# Mutating a minibinder against a gammaproteobacterial alpha/beta fold hydrolase

The starting design was a 90-residue minibinder that laid one strand and one helix against an alpha/beta fold hydrolase from Gammaproteobacteria. All structures and mutation effects described here were computed, and none was measured.

Target sequence, possibly a single domain of the protein: MQPNYSVVTRNNVTIHGSGSNVIMLAHGFGCDQQMWCHLLPYLVEKYKVVLFDYVGCGASDYSAYDTNRYATLDGYAQDVLDICEALNLKDVIFVGHSVSSMIGMRAAIQ

Starting binder: MEEEPEEYGEPIYAVSRIFLVFAIDSDGGRVSIELYDPNGEVIARFFATDPEDPDAIEEFPQLIEQFIDMAVELQKERRQARRRLRRRRS

Predicted complex (target, then binder):
């Protein structure tokens, strides 16, 4: 019986910059959102940039890990969709490093 | 937004929350960027060979930024096209 807390907390979502065009940067395996630190300055002048940590990474809520949910990439893709829903994002340009590109594609087809 | 006709042969695009996916991979010192549409088809692919110096990091962000800028322009064009395709029939 878990208390309700937002997807923002679960995935340590952070928002940088502003604007009507939304870029989501998704870290690779073994990383967290800090891997984007050198790219971020180039983007925040023009775009709203959304970063997050997958559950089990960085400053995510590690207690949210669920063996069934994360047995395949679909669970991570659902988390991406949850973030988009929580922030009411649409037409997101998703930039995924390594395995995150596959996660992004699974999210995009849903 | 219209969704009447259900899924039958709908002539309008299905709009997902994610417009485009960039796959960034750096394996063996080689950087590749692949752009995928929402159906998982590769639209574009580029390879960048990093010279062996520390400035590679500086080059890499600029390349990614350029592709993101291009995707934003594509998104803008697609929105305009969709508005015209939303023929005002009826």
């Amino acid at each position: 019986m878990q208390p309700n807390y937002s997807v923002v907390t679960r995935n340590n979502v952070t928002i940088h910059g502003s604007g009507s065009n939304v870029i989501m940067l998704a870290h690779g395996f073994g990383c967290d959102q800090q891997m984007w630190c050198h790219l971020l300055p180039y983007l925040v002048e023009k775009y709203k940039v959304v970063l997050f940590d997958y559950v089990g990474c960085g400053a995510s809520d590690y207690s949210a890990y669920d063996t069934n949910r994360y047995a395949t990439l679909d669970g991570y893709a659902q988390d991406v969709l949850d973030i988009c829903e929580a922030l009411n994002l649409k037409d997101v340009i998703f930039v995924g490093h390594s395995v995150s590109s596959m996660i992004g594609m699974r999210a995009a087809i849903q | 937004m219209e969704e009447e006709p259900e899924e039958y042969g709908e002539p309008i695009y299905a709009v997902s929350r994610i417009f485009l996916v960039f796959a960034i991979d750096s394996d063996g010192g080689r950087v590749s960027i692949e752009l995928y549409d929402p159906n998982g088809e590769v639209i574009a692919r580029f390879f960048a060979t990093d010279p062996e110096d520390p400035d590679a990091i500086e080059e890499f962000p600029q390349l990614i930024e350029q592709f993101i800028d291009m995707a934003v322009e594509l998104q803008k064009e697609r929105r305009q096209a969709r508005r015209r395709l939303r023929r005002r029939r009826s």

The binder's first strand and the loop before it paired, backbone to backbone, with the target segment from V92 to S98. Along this stretch, binder I18 and V21 covered a patch around target F94, while F22 and I24 lay against target V95. The binder's second helix ran from target H38, L39 and Y42, past K46 and Y47, to D91. Each step mutated the incumbent, meaning the best design so far.

## Step 1: R17->Y/I18->F/I68->V

In the binder's loop, R17 formed a salt bridge with target E85 and a backbone hydrogen bond with V92, while I18 nestled against target F94, A107 and A108. Helix residue I68 touched target I23, L43, Y47 and V95. The triple mutation was predicted to do little to binding, and the incumbent stayed.

Y17 traded the polar bonds for packing on target L81 and C84, F18 only grazed the target, and the shorter V68 no longer reached target V95. The contacts did not explain why these losses cost so little.

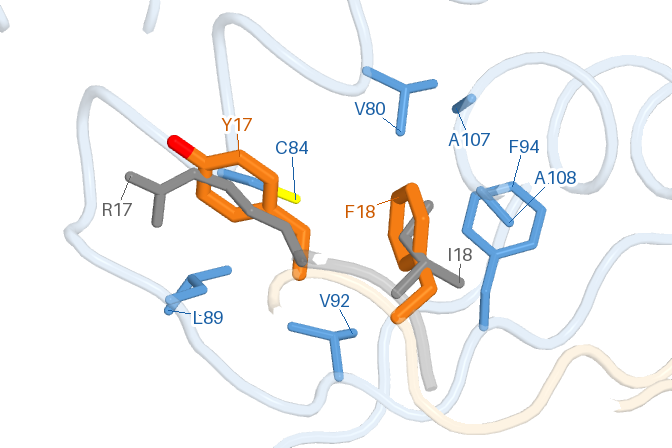
R17->Y/I18->F near target C84, F94, A107 and A108, with old side chains gray, new ones orange and target residues blue. The close-ups each come from a single predicted structure, whose polar contacts are dashed; the text follows the consensus of the predictions, so the two can differ.

## Step 2: P61->D/A71->L

On the binder's second helix, P61 rested on target H38, L39 and Y42, and A71 on target I93. The variant was predicted to perform worse than the incumbent and was dropped.

It could not be placed reliably on the target. A charge beside target L39 or extra bulk beside I93 may have been responsible.

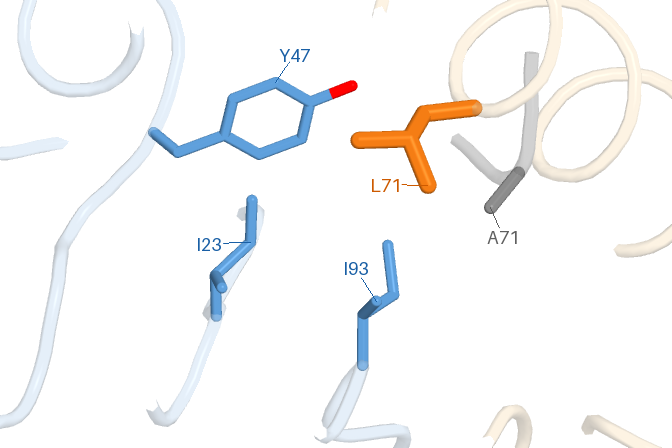
A71->L with target I23, Y47 and I93.

## Step 3: F22->D/A23->S/R79->Y

Binder strand residue F22 covered target I93 and V95, its neighbour A23 brushed target G96 and S101, and helix residue R79 paired with target D91. With these mutations, the complex was expected to form far less readily, so the incumbent stood.

No dependable pose emerged. Aspartate is a poor strand former and costly to bury against hydrophobic residues, which made F22->D a plausible cause, though it was never tested alone.

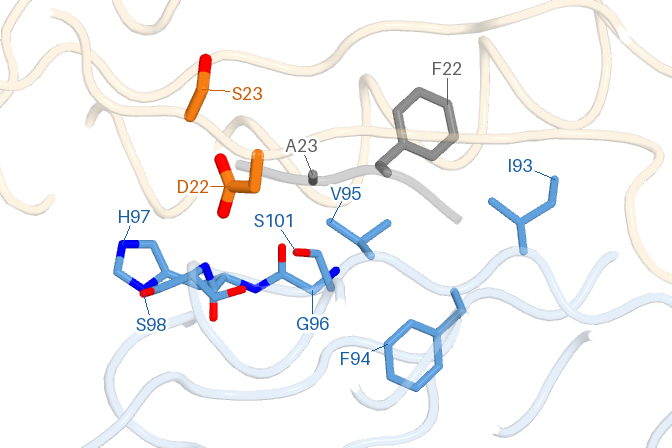
F22->D/A23->S laid onto the earlier pose, beside target I93 through S98 and S101.

## Step 4: P61->M

This step changed only the binder proline that faced target H38, L39 and Y42. The prediction was reduced binding, and the mutation was discarded.

The variant's placement was uncertain. Hydrophobic character was apparently not enough here, and proline's compact, rigid ring may have mattered.

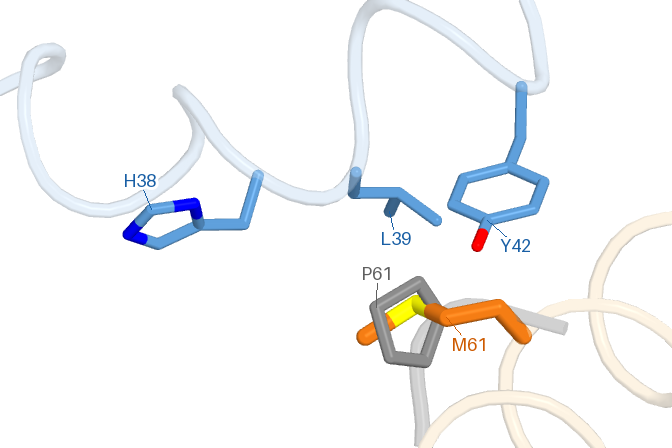
P61->M with target H38, L39 and Y42.

## Step 5: F22->I

Binder F22 lay over target I93 and V95 while its backbone bonded to target F94 and G96. In the prediction, the isoleucine variant outperformed the incumbent and replaced it.

I22 kept all those contacts, although binder V21 lost touch with target S101. Since nothing was added, the gain may have reflected the preference of beta-branched side chains for strands.

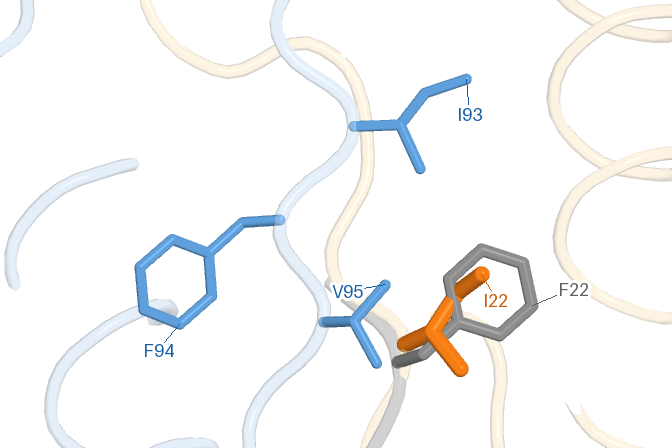
F22->I with target I93, F94 and V95.

## Step 6: I18->F

Binder loop residue I18 occupied the patch formed by target F94, A107 and A108. With phenylalanine there, the complex was expected to form about as readily, and I18 was retained.

F18 left the patch and leaned on target D91. As in step 1, the ring seemed to fit the site poorly, yet there was no clear penalty.

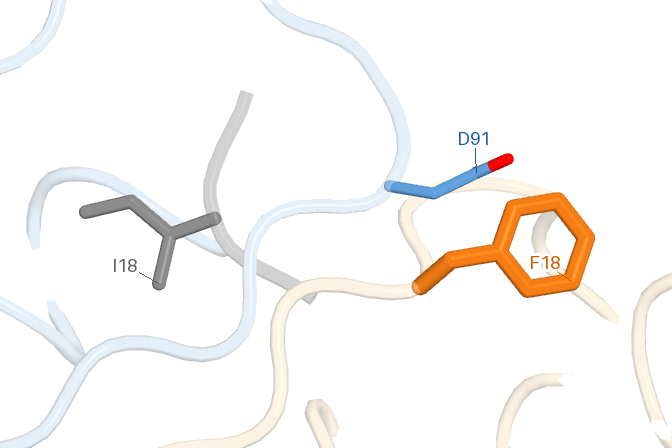
I18->F near target D91, with the old binder laid onto the new pose.

## Step 7: P61->H

Histidine replaced the binder proline beside target H38, L39 and Y42. Predicted binding fell, so the proline stayed.

H61 reached the same residues, but binder Q62 lost its packing and hydrogen bond with target Y42, which bonded to binder E58 instead. The larger ring probably disturbed the seating of this end of the helix.

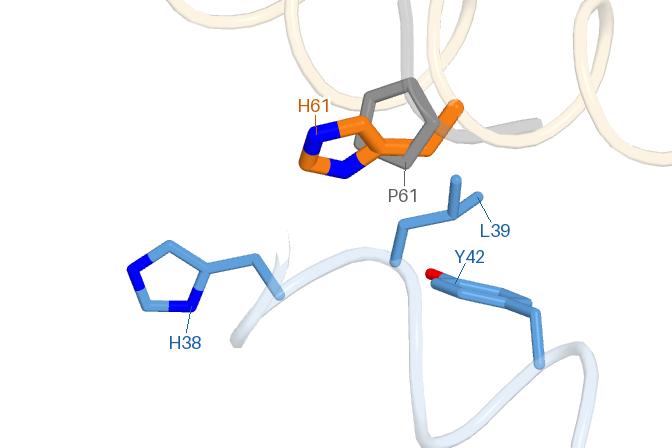
P61->H with target H38, L39 and Y42.

## Step 8: I24->S

Binder strand residue I24 touched target W36, V95 and H97 and made backbone bonds to G96 and S98. The serine variant was computed to perform better and became the incumbent.

S24 had no lasting contact with the target, and the pose shifted. Binder Y13 and A14 now made backbone bonds to target D91, V15 occupied the patch around target F94, and R17 left target C84 and E85. The benefit presumably came from this new strand register, meaning which residues paired across the interface.

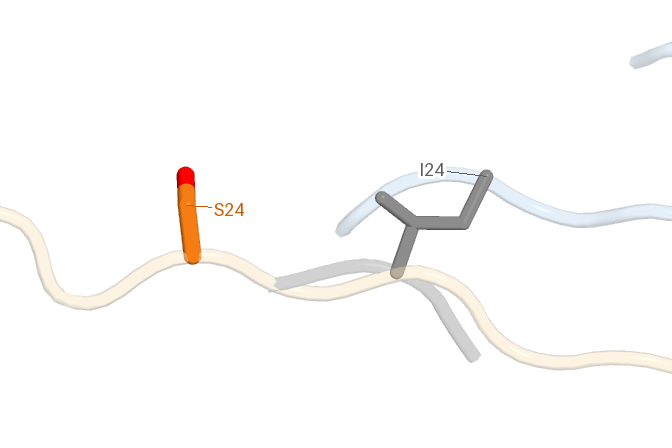
I24->S, with the old binder laid onto the new pose and no target residue near enough to draw.

## Step 9: S16->R

In the shifted pose, binder loop residue S16 sat against target D91 and I93 and shared a backbone bond with V92. With arginine, the complex was predicted to form far less readily, and the mutation was rejected.

R16 scarcely reached target D91, the pose moved again, and binder Y13 and A14 lost their backbone bonds. The long side chain likely did not fit the closely paired segment, despite the opposite charge nearby.

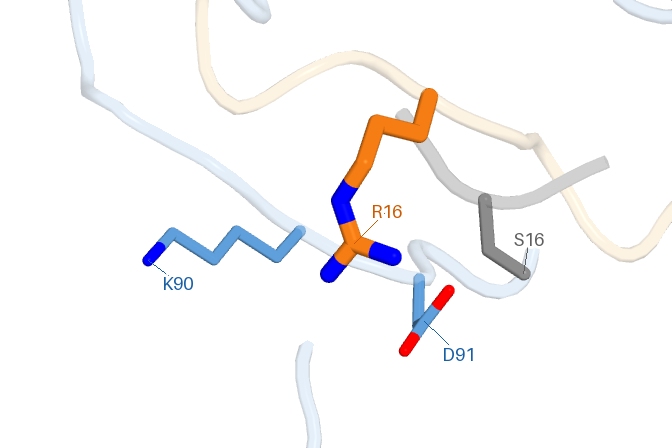
S16->R near target K90 and D91, with the old binder laid onto the new pose.

## Step 10: V15->E/I57->R

Binder loop residue V15 covered target F94, A107 and A108, and helix residue I57 met target M35 and W36. Together the mutations sharply reduced predicted binding, and neither was kept.

Neither new residue held a contact, and the pose slid, returning binder R17 to target C84 and E85. Both mutations put charges at hydrophobic sites, so either could have done the damage.

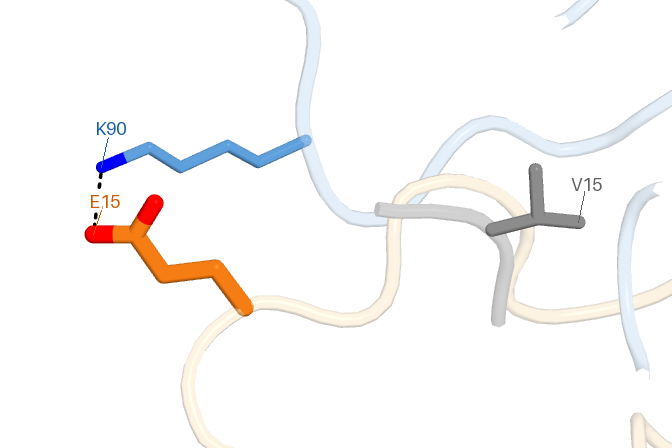
V15->E near target K90, with the old binder laid onto the new pose.

## Step 11: F19->S/L20->F/S24->V

Binder F19, just before the strand, lay on target F94 and M105. L20 touched target V95 and paired with F94 and G96, while S24 was unengaged. The variant was predicted to outperform the incumbent and was carried forward.

The original register returned. S19 hydrogen-bonded to the backbone of target V92, F20 paired with target F94, and V24 recovered the contacts I24 had made. Valine plausibly suited both the strand and the surface near target W36, but no single mutation could be credited.

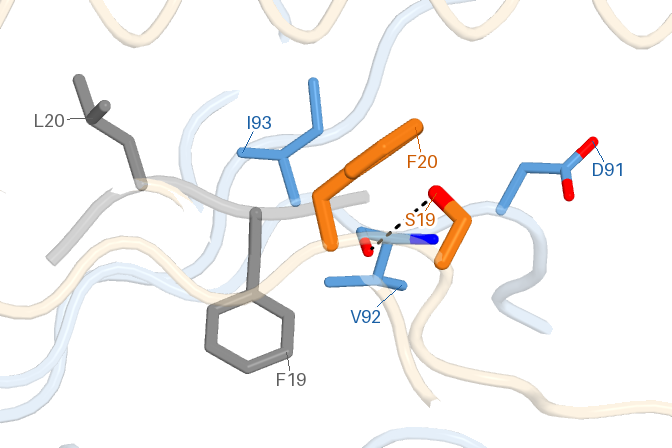
F19->S/L20->F near target D91, V92 and I93, with the old binder laid onto the new pose.

## Step 12: P51->E/R79->D

Binder loop residue P51 had no regular partner on the target, whereas R79 formed a salt bridge with target D91. The mutated complex was expected to form more readily, and this variant became the incumbent.

E51 remained unengaged, and D79 put a like charge near target D91. However, binder R78 took over the salt bridge, S19 gained a hydrogen bond to target D91 while losing one to V92, and Q75 bonded to target N21. This rearrangement may have outweighed the repulsion, though E51 could also have acted indirectly.

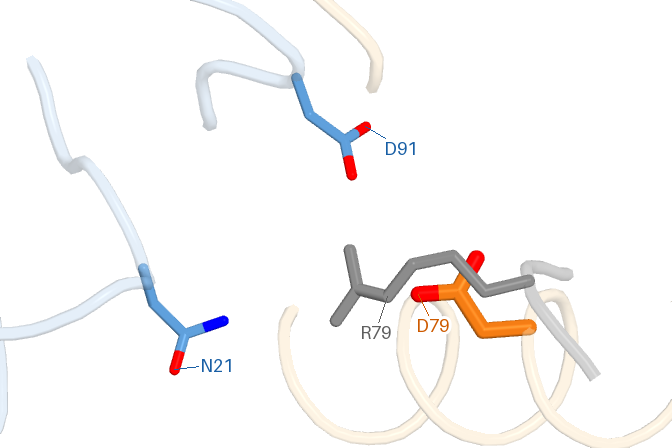
R79->D with target N21 and D91.

## Step 13: E59->A

Binder E59, on the second helix, made no persistent contact with the target. Alanine left predicted binding about the same and was not adopted.

A59 was equally uninvolved, which probably explained the tolerance. Nearby, binder I57 and E58 gained some packing, while I22 and V24 on the strand lost some.

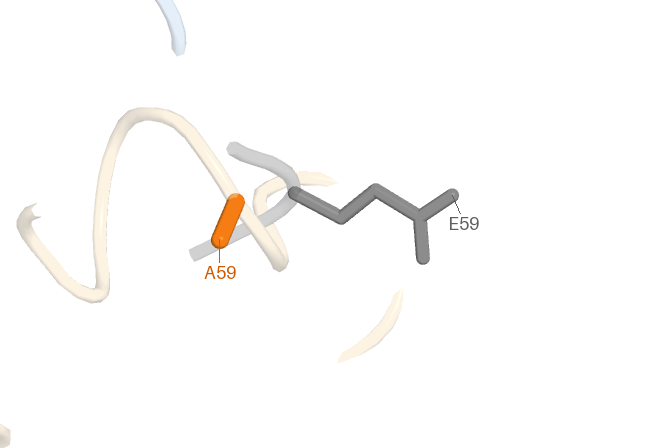
E59->A, with the old binder laid onto the new pose and no target residue near enough to draw.

## Step 14: Q75->Y/R78->K

On the binder's second helix, Q75 hydrogen-bonded to target N21 and the backbone of D91, and R78 supplied the salt bridge to target D91. The variant's predicted performance was far below that of the incumbent, which stayed.

Y75 only skimmed target D91, and K78 found no stable partner. Tyrosine lacks glutamine's amide and lysine has less reach than arginine, so the pair likely dismantled this polar network.

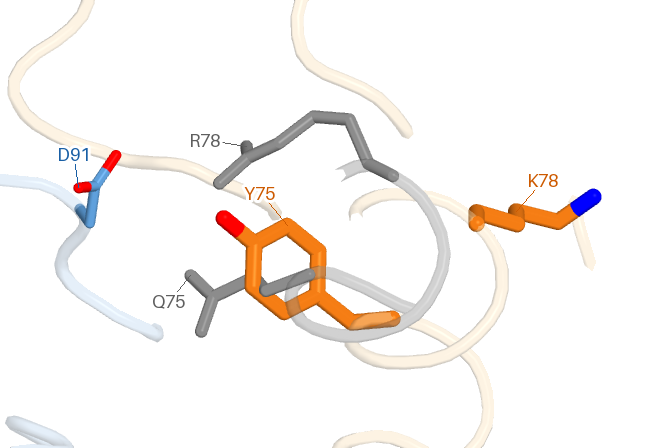
Q75->Y/R78->K near target D91, with the old binder laid onto the new pose.

## Step 15: R17->A/D25->K/A71->L

Binder R17 touched target C84 and made backbone bonds to D91 and V92. Strand residue D25 brushed target H97 and S98, and A71 faced target I93. With all three mutated, the complex was expected to form less readily, and the variant was set aside.

A17 and L71 kept their partners and K25 stayed peripheral, but binder Q75 lost its bond to target N21. Crowding by leucine would also fit step 2, although neither step isolated it.

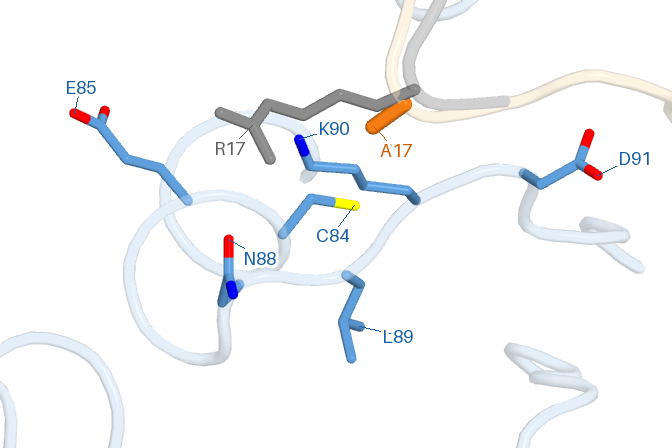
R17->A with target C84, E85 and N88 through D91.

## Step 16: V15->E

In the restored register, binder loop residue V15 no longer held on to the target. Glutamate made essentially no difference to predicted binding, and valine was retained.

E15 also stayed free, and binder S19 regained a hydrogen bond to target V92. The contrast with step 10 suggested that the cost of a charge depended on the pose, although that step had also included I57->R.

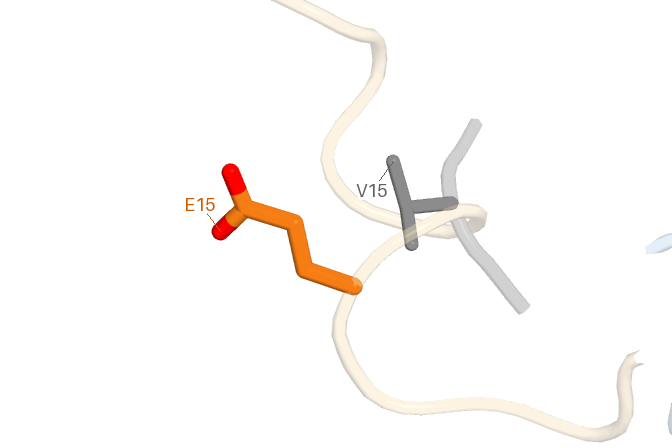
V15->E, with the old binder laid onto the new pose and no target residue near enough to draw.

## Step 17: I18->S/A71->Y

Binder I18 was again seated on target F94, A107 and A108, and A71 lay against target I93. The variant was predicted to perform far worse than the incumbent and was dropped.

Its pose could not be trusted. Serine may have left the hydrophobic patch uncovered, or tyrosine may have wedged the helix away. Because F18 had left that patch at little cost, lost packing there was not clearly the cause.

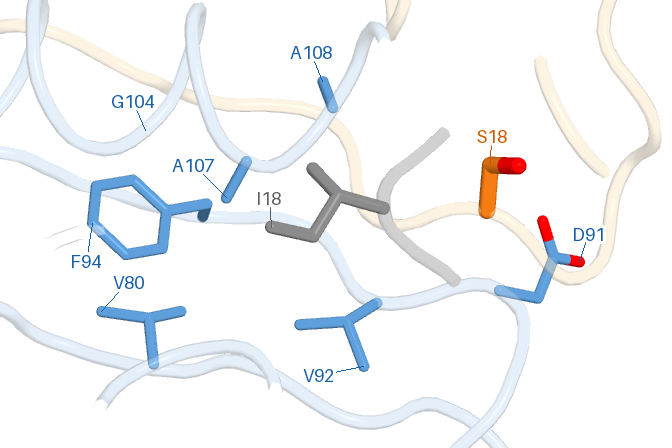
I18->S laid onto the earlier pose, near target V92, F94, A107 and A108.

## Final design: F19->S/L20->F/F22->I/I24->V/P51->E/R79->D

The best design overall came from step 12. It was predicted to be far better than the starting binder, and its interface was modelled with confidence.

Final binder: MEEEPEEYGEPIYAVSRISFVIAVDSDGGRVSIELYDPNGEVIARFFATDEEDPDAIEEFPQLIEQFIDMAVELQKERDQARRRLRRRRS

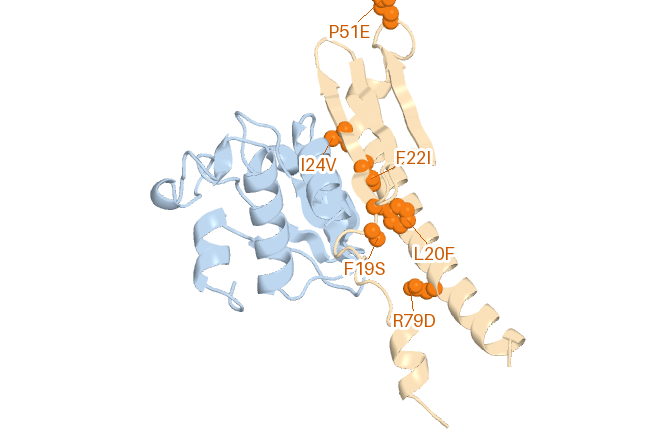
The final complex, with the target pale blue, the binder pale orange and side chains that differ from the start as orange spheres.

## What this target wanted from a binder

The predictions favored a binder strand paired with target V92 through S98, carrying beta-branched hydrophobic side chains: V21 against target F94 and M105, I22 against I93 and V95, and V24 against W36, V95 and H97. Binder I18 covered target F94, A107 and A108, and a small polar S19 suited target D91. Serine at binder position 24 was also favored, but came with a different register.

On the binder helix, they favored proline at 61, aliphatic residues at 64, 68 and 72, and a small alanine at 71. Acidic E65 and D69 paired with target K46, while the amide of Q75 and the positive charge of R78 tied the helix to the region of target N21 and D91.

The predictions disfavored every replacement tried for binder P61, and arginine at 16 when that position was paired with the target. They also disfavored variants that put charges on hydrophobic patches, enlarged A71 or replaced Q75 and R78, though that evidence came from combined mutations.